Client: My starting design is a 91-residue minibinder against a DUF6197 family protein from the Streptomyces griseus group. How does it sit?

Target sequence: MNIDAYLDREQFEAAARERLAAAAEHLATHGWHQGDMYDARDLHYDGTPQNGTGARWTKTARSCALGAIQASGERDYLLETGATNLLRKHLGLSAIPVLDSAGYQMTYKDPVAAWNDDPSRTAEDVILAMKRAAVES

Starting design: GVDDLDADDILDIFRSGRAEEIIPGLSPRDARKLRELADAVRRSSSPEEGRENAEALIAFLLDLYINNYYNGRERAARALEKIIRKIAELL

Modelled complex:
């Protein structure tokens, strides 16, 4: 494990910004989605090796902001977490998970996911925010 | 402080459930996870298993580091960076 890829703040932030830029391009190319990480109508086996229950993930599905961060590069959950936090900070959002109620059950939602899913949000809003986060602190 | 601790000291602190003494603001859930991961390192029966368990511990510490760093908890992030570098000496 190369711990300096994560502990060197300048190097890690550069990688996180690059991932946000790639995620913006993913949304522009493949489309934007609200409500889930990926549009279930676009999920299919894409021929890449998969591990476990993720076999139907696709790099071409319409996605929310979080899905685009995940799909736009090689899986690295620490880098993906960093990119998500960088976007969250750019948006001025609290890190506190957002309470999301559905019928008789209550769950917590990532602040970036809640922002993405706001009914007034548009694909252009999300793409622009990700591009700006990639070049601004 | 953490500066005076080596990897074995840190593992002992984690295994004793006292991780919050060296990582400011650590939740009880995260302290329990650190105890479990440190126990796994100490119980390793081969060098290969020891490396795997140390890497799992480091990965969890890196996740804590990133989240503390981005949430402005600088004291915790600095402590975690030092802890990670000391634990990495086991690899």
């Amino acid at each position: 494990m190369n711990i300096d890829a994560y502990l060197d703040r300048e190097q890690f932030e550069a990688a996180a910004r690059e991932r946000l830029a790639a995620a913006a391009e993913h949304l522009a190319t493949h489309g934007w989605h609200q409500g889930d990480m990926y549009d279930a109508r676009d999920l299919h086996y894409d021929g890449t090796p998969q591990n476990g229950t993720g076999a139907r993930w696709t790099k071409t599905a319409r996605s929310c902001a979080l899905g685009a961060i995940q799909a736009s590069g090689e899986r690295d959950y620490l880098l993906e977490t960093g990119a998500t936090n960088l976007l969250r900070k750019h948006l001025g959002l609290s890190a506190i998970p957002v309470l999301d109620s559905a019928g008789y059950q209550m769950t917590y939602k990532d602040p970036v996911a809640a922002w993405n899913d706001d009914p007034s949000r548009t694909a252009e809003d999300v793409i622009l925010a990700m591009k700006r986060a990639a070049v601004e602190s | 402080g953490v500066d005076d601790l080596d990897a074995d000291d840190i593992l002992d602190i984690f295994r004793s459930g006292r991780a919050e003494e060296i990582i400011p603001g650590l939740s009880p859930r995260d302290a329990r996870k650190l105890r479990e991961l440190a126990d796994a390192v100490r119980r390793s029966s081969s060098p290969e298993e020891g490396r795997e368990n140390a890497e799992a511990l480091i990965a969890f510490l890196l996740d804590l580091y990133i989240n503390n760093y981005y949430n402005g908890r600088e004291r915790a992030a600095r402590a975690l960076e030092k802890i990670i570098r000391k634990i990495a000496e086991l690899l």

Consultant: Its fourth helix lays L62, I66 and Y70 along a largely hydrophobic target surface that includes L7, F12, L78 and L86. Its fifth helix adds salt bridges, from E74 to target R9 and from R85 to target D4. All structures and outcomes here are computed, not measured by experiment. Each variant is built on the baseline, the best design so far, and succeeds it only if predicted to be better.

Client: Take N to S at position 68 with Y to M at position 69. N68 has no steady contact, while Y69 lies against target R9 and E13, hydrogen bonding to the latter. Do these replacements improve complementarity?

Consultant: Yes, predicted binding improves, and this becomes the baseline. S68 stays clear of the target, M69 rests on target R9 and F12, and binder Y70 now reaches target G82. Flexible methionine may suit the greasy surface around F12, though neither replacement can take sole credit.

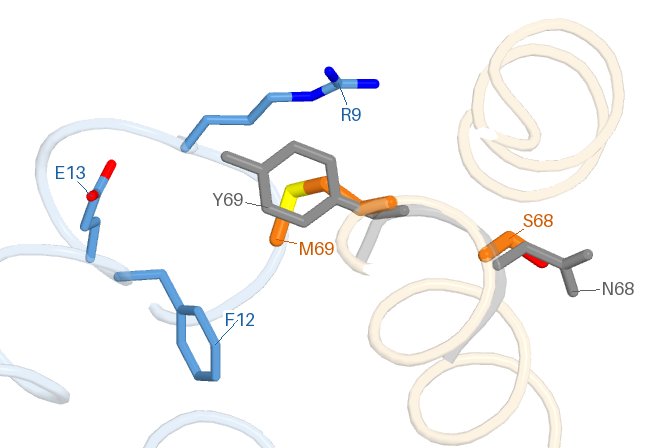
Y to M at position 69 and N to S at position 68 with target R9, F12 and E13; in close-ups, old side chains are gray, new ones orange and target residues blue. Dashes in these pictures mark polar contacts in a single prediction; some don't hold up in repeat predictions, and the text doesn't count them.

Client: Can I to V at position 58 with I to W at position 84 be regarded as beneficial? I58 touches target M1, and I84 touches target I3 and L7.

Consultant: No, the pair is predicted to be severely detrimental, with no reliable binding arrangement. Tryptophan may crowd the space beside I3 and L7, but the shorter valine could also contribute.

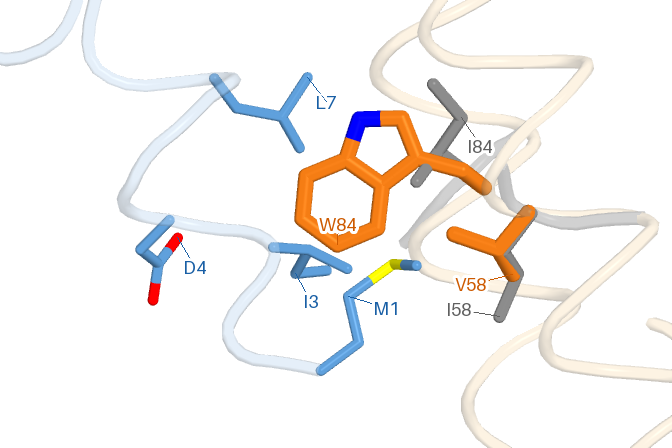
I to W at position 84 and I to V at position 58, overlaid on the baseline pose near target M1, I3, D4 and L7.

Client: Does E to D at position 55 with Y to F at position 65 favour binding or disfavour it? E55 grazes target M1. Y65 leans on target L7 and hydrogen bonds to its backbone and to target R9.

Consultant: The prediction strongly disfavours it, and no dependable complex emerges. Phenylalanine lacks tyrosine's hydrogen-bonding hydroxyl, which seems a likelier cause than the peripheral replacement.

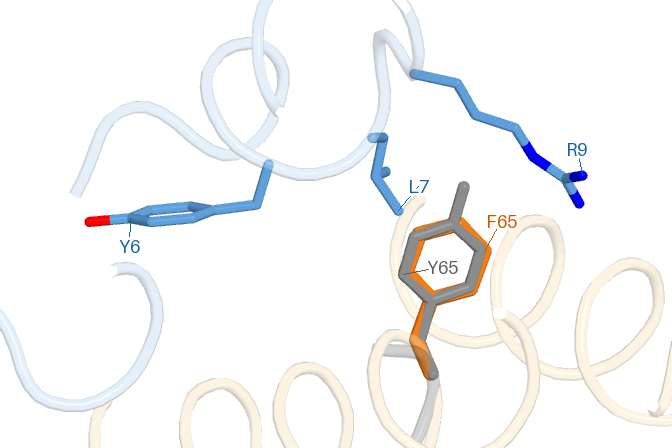
Y to F at position 65, overlaid on the baseline pose beside target Y6, L7 and R9.

Client: Does the variant with Y to H at position 65 and E to Q at position 74 lose affinity? Both original residues engage target R9, by hydrogen bond and salt bridge respectively.

Consultant: Yes, much predicted affinity is lost, and the binder's placement becomes uncertain. Histidine has a shorter reach and glutamine has no charge, so both holds on R9 may weaken together.

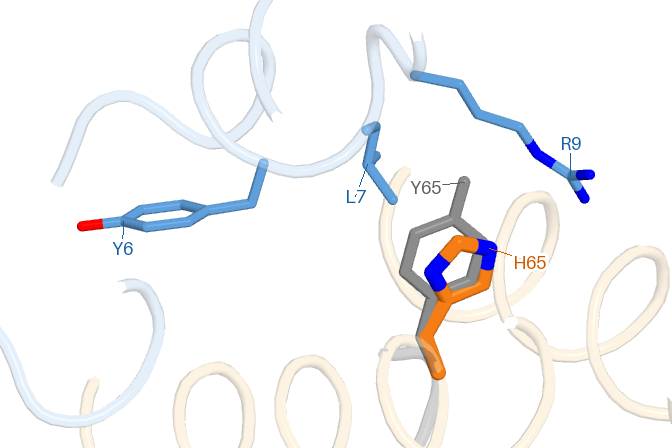
Y to H at position 65, superimposed on the baseline pose with target Y6, L7 and R9.

Client: Consider Y to N at position 70, where the ring contacts target F12, G82, N85, L86 and K89. Does it raise, lower or preserve binding?

Consultant: It lowers predicted binding sharply, leaving no trustworthy pose. A small polar amide probably cannot fill the space that the ring occupies.

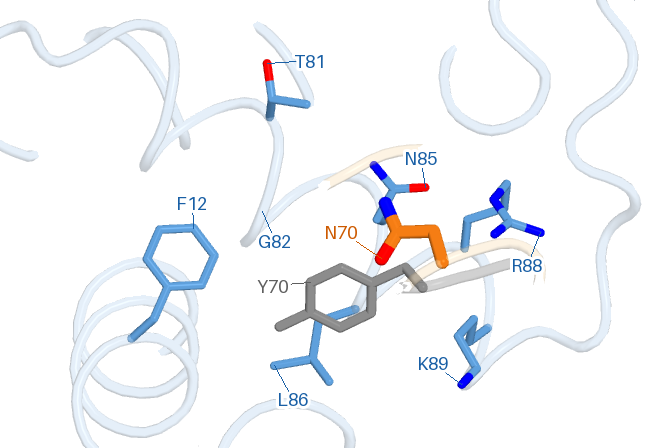
Y to N at position 70, overlaid on the baseline pose among target residues including F12, N85, L86 and K89.

Client: Does I to K at position 58 with E to Y at position 74 improve the fit? These positions contact target M1 and form the salt bridge to target R9, respectively.

Consultant: No, predicted binding worsens greatly, without a convincing complex. Losing the charge pair could be responsible, as could placing lysine beside a hydrophobic methionine.

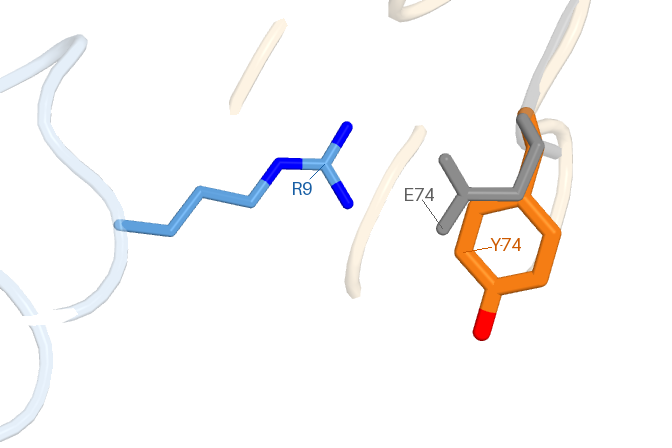
E to Y at position 74, superimposed on the baseline pose near target R9.

Client: D63 rests against target Y77. Is D to Y at position 63 beneficial for engaging the target?

Consultant: Yes, it is predicted to be beneficial and joins the baseline. Y63 keeps the contact with target Y77 and extends to T81. A broad ring probably covers this surface better than a short, charged side chain.

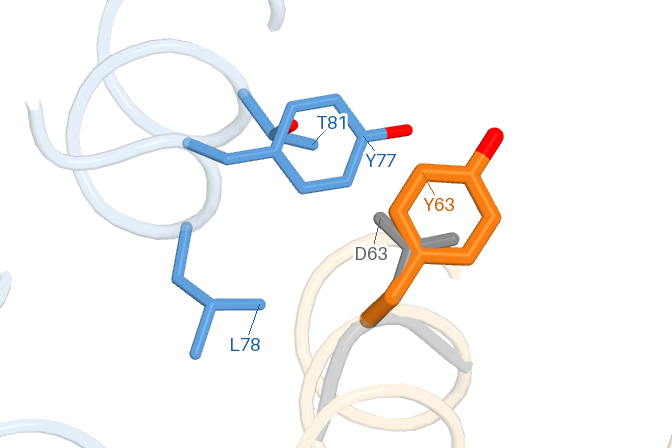
D to Y at position 63 beside target Y77, L78 and T81.

Client: Does L to M at position 62 with Y to T at position 70 favour binding? L62 nestles against target Y6, L7 and L78, and Y70 against target F12, N85, L86 and K89.

Consultant: It strongly disfavours predicted binding. M62 keeps the same neighbours, but T70 offers only a hydrogen bond to target N85. The binder shifts, separating its Y65 from hydrogen bonding with target R9 and its I84 from target I3. The missing ring is a plausible contributor.

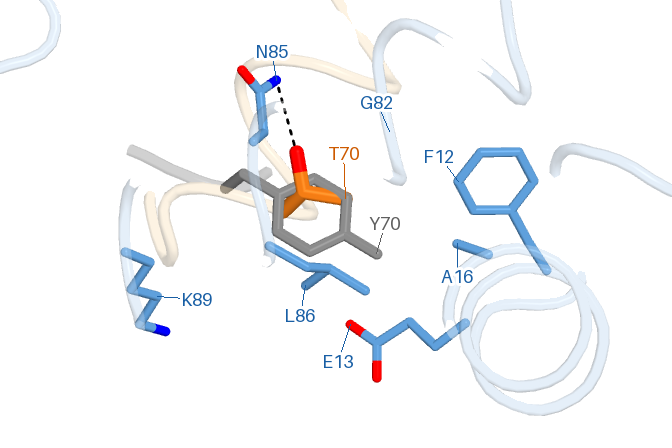
Y to T at position 70, with nearby target residues including F12, N85, L86 and K89.

Client: Is affinity lost with Y to K at position 63 and M to K at position 69? Y63 covers target Y77 and T81, and M69 covers target R9 and F12.

Consultant: Yes, the predicted loss is large. K63 touches and hydrogen bonds to target Y77 but misses T81, K69 finds no steady partner, and binder Y65 loses its hydrogen bonds. Repulsion between K69 and target R9 may be part of the reason.

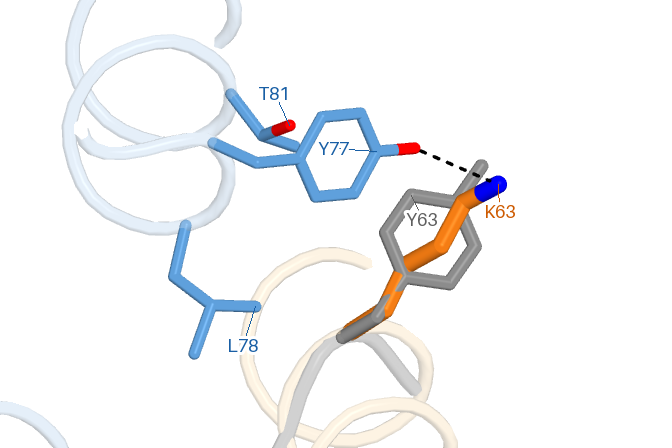
Y to K at position 63 near target Y77, L78 and T81.

Client: Consider R to F at position 85. Binder R85 forms a salt bridge with target D4 and lies along target L7. What happens to binding?

Consultant: Predicted binding falls steeply, and no reliable pose is found. Phenylalanine could suit the leucine, but it offers nothing to the aspartate's charge.

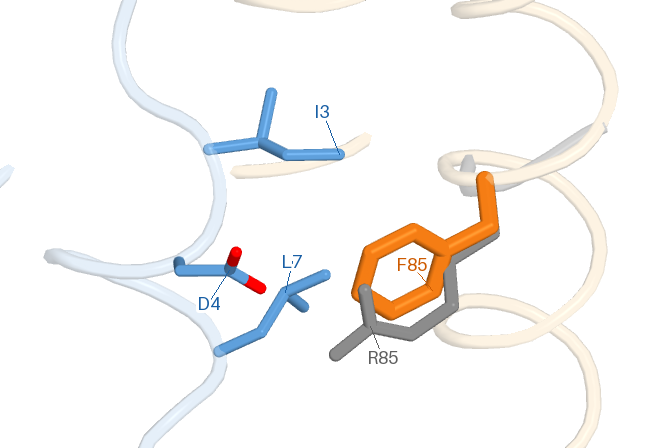
R to F at position 85, overlaid on the baseline pose with target I3, D4 and L7.

Client: Does R to Y at position 85 improve on arginine's fit against target D4 and L7?

Consultant: No, modelled binding is far worse. Y85 hydrogen bonds to D4 and still touches L7, but binder I66, Y70 and I84 lose contact with target T81, F12 and I3, respectively. Together, the two aromatic replacements suggest that arginine's charge or flexible reach matters.

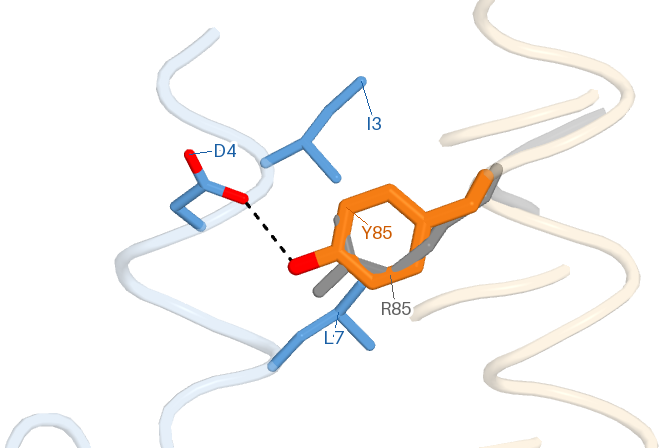
R to Y at position 85 beside target I3, D4 and L7.

Client: Can N to E at position 67 with E to L at position 81 be considered beneficial? N67 hydrogen bonds to target N85, and E81 lies against target L7.

Consultant: No, the prediction is heavily detrimental. E67 keeps the hydrogen bond and adds a salt bridge to target K89, while L81 meets target I3. However, the binder moves: its K33 and L37 meet the target, its L62 leaves target Y6 and L7, and its Y63 leaves target Y77. The new contacts apparently cannot make up for those losses.

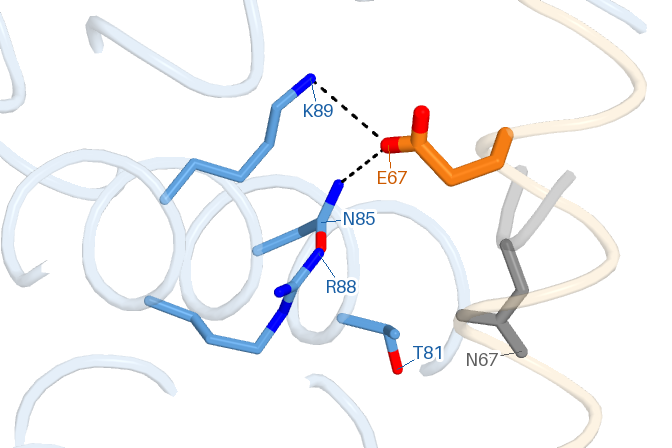
N to E at position 67 with target T81, N85, R88 and K89.

Client: A59 only brushes target M1 and L78. Does A to P at position 59 favour binding or disfavour it?

Consultant: Neither, it seems from the prediction, so alanine stays. P59 rests on target M1. Proline often disrupts helices, and the contacts do not explain why it is tolerated here.

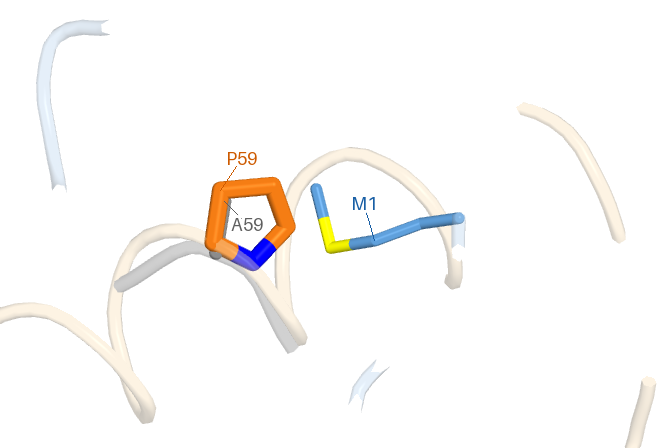
A to P at position 59 next to target M1.

Client: Does Y to T at position 70 lose affinity on its own? The tyrosine spans target F12, N85, L86 and K89.

Consultant: Yes, predicted affinity is lost. T70 hydrogen bonds to N85 and touches L86 but misses F12 and K89, and binder I66 loses target L78 and T81. Threonine is probably too small. The drop is milder than with M62 included, suggesting that methionine adds a cost in that pairing.

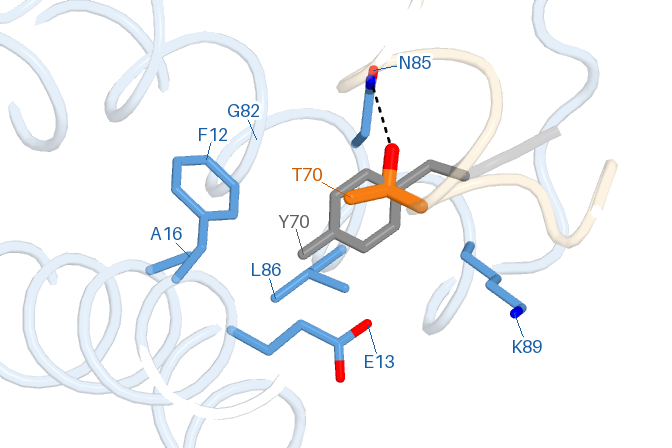
Y to T at position 70, amid target residues including F12, N85, L86 and K89.

Client: Consider Y to W at position 65, where tyrosine sits on target L7 and hydrogen bonds to its backbone and to target R9. Does binding rise, fall or hold?

Consultant: It falls a long way in the prediction. W65 lies against target Y6, L7 and R9 but makes neither hydrogen bond. As the phenylalanine and histidine variants also suggest, this site seems to need a precisely placed hydroxyl.

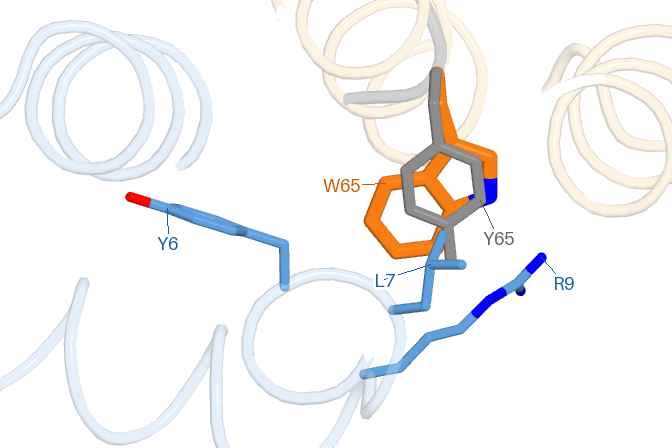
Y to W at position 65 with target Y6, L7 and R9.

Client: Does Y to F at position 70 improve complementarity where tyrosine meets target F12, N85, L86 and K89?

Consultant: No, predicted binding is essentially unchanged, and tyrosine stays. F70 keeps those neighbours, adds target E13 and G82, and makes a backbone hydrogen bond to K89. Here the ring appears to matter and the hydroxyl seems dispensable.

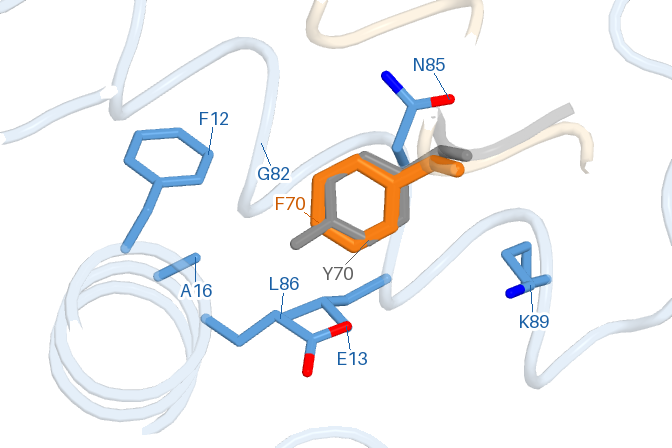
Y to F at position 70, surrounded by target residues including F12, E13, G82, N85, L86 and K89.

Client: Is A to F at position 59 with M to W at position 69 beneficial? A59 skims target M1 and L78, and M69 contacts target R9 and F12.

Consultant: No, it is predicted to be inconsequential and is not kept. F59 reaches target M1, Y77 and L78, and W69 retains methionine's partners, but binder I66 loses target T81. Both sites seem to accept bulk, although opposing effects could cancel.

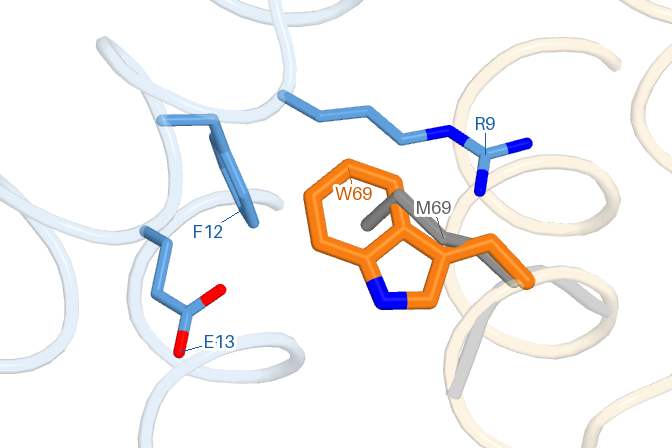
M to W at position 69 beside target R9, F12 and E13.

Client: L62 fits against target Y6, L7 and L78. Does L to I at position 62 favour binding or disfavour it?

Consultant: Neither, by the prediction, so leucine remains. I62 keeps target Y6 and L78, while both it and binder E81 lose target L7. A branched hydrophobic residue of the same size seems adequate.

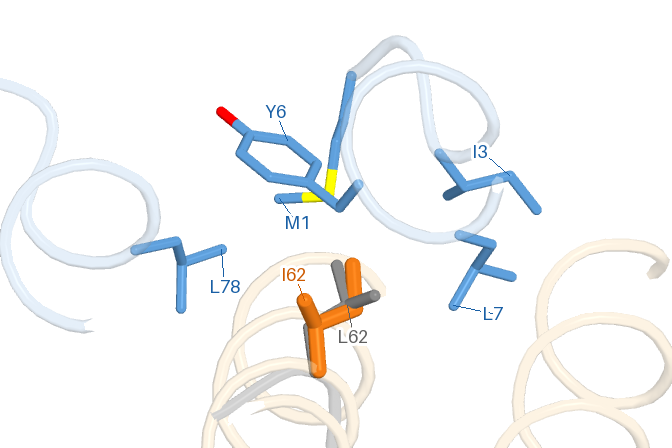
L to I at position 62 near target M1, I3, Y6, L7 and L78.

Client: Does the variant with Y to D at position 63 and E to N at position 74 lose affinity? Y63 lies on target Y77 and T81, and E74 pairs with target R9.

Consultant: Yes, predicted affinity drops greatly. Neither new residue holds a steady contact, the pose shifts, and binder Y70 leaves target F12. Giving up the favourable ring and the salt bridge together probably loosens the interface.

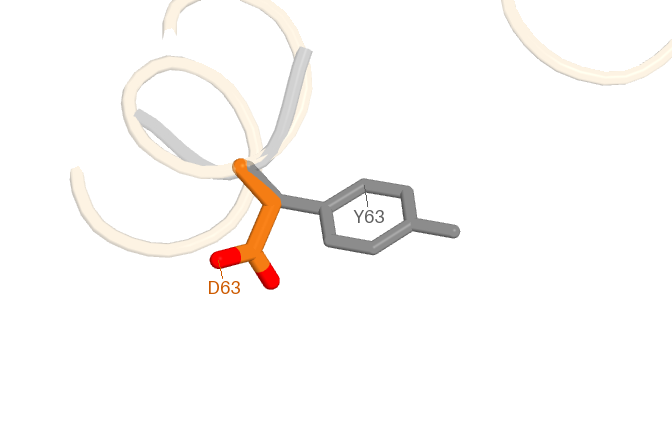
Y to D at position 63, with the baseline binder overlaid on the new pose and no target residue close enough to draw.

Client: Which design is best overall?

Consultant: The one carrying D to Y at position 63, N to S at position 68 and Y to M at position 69. It is predicted to bind far better than the start, with a confidently modelled interface.

Final design: GVDDLDADDILDIFRSGRAEEIIPGLSPRDARKLRELADAVRRSSSPEEGRENAEALIAFLLYLYINSMYNGRERAARALEKIIRKIAELL

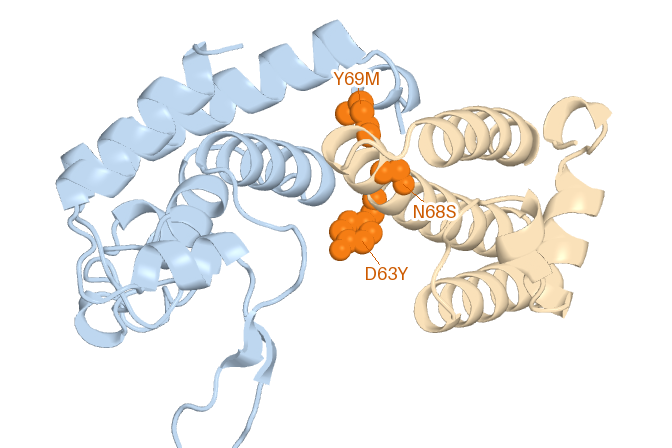
The whole final complex, with the target pale blue, the binder pale orange and side chains that differ from the start as orange spheres.

Client: What does this target want from a binder?

Consultant: The predictions favour an aromatic ring, Y or F, at binder position 70 against target F12 and L86, and tyrosine at 63 over target Y77 and T81. Hydrophobic residues complete that surface: L or I at 62, the untested I66, and M at 69, where W also seems tolerated. Position 59 appears permissive.

For polar contacts, they favour binder Y65 hydrogen bonding to target R9 and the L7 backbone, and binder R85 pairing with target D4. Binder E74 opposite target R9 and I84 against target I3 and L7 also look worth keeping, though each is only replaced alongside another residue.

They argue against small polar residues at 70, other rings at 65, aromatics at 85, lysines together at 63 and 69, and extra contacts that come at the price of displacing the binder.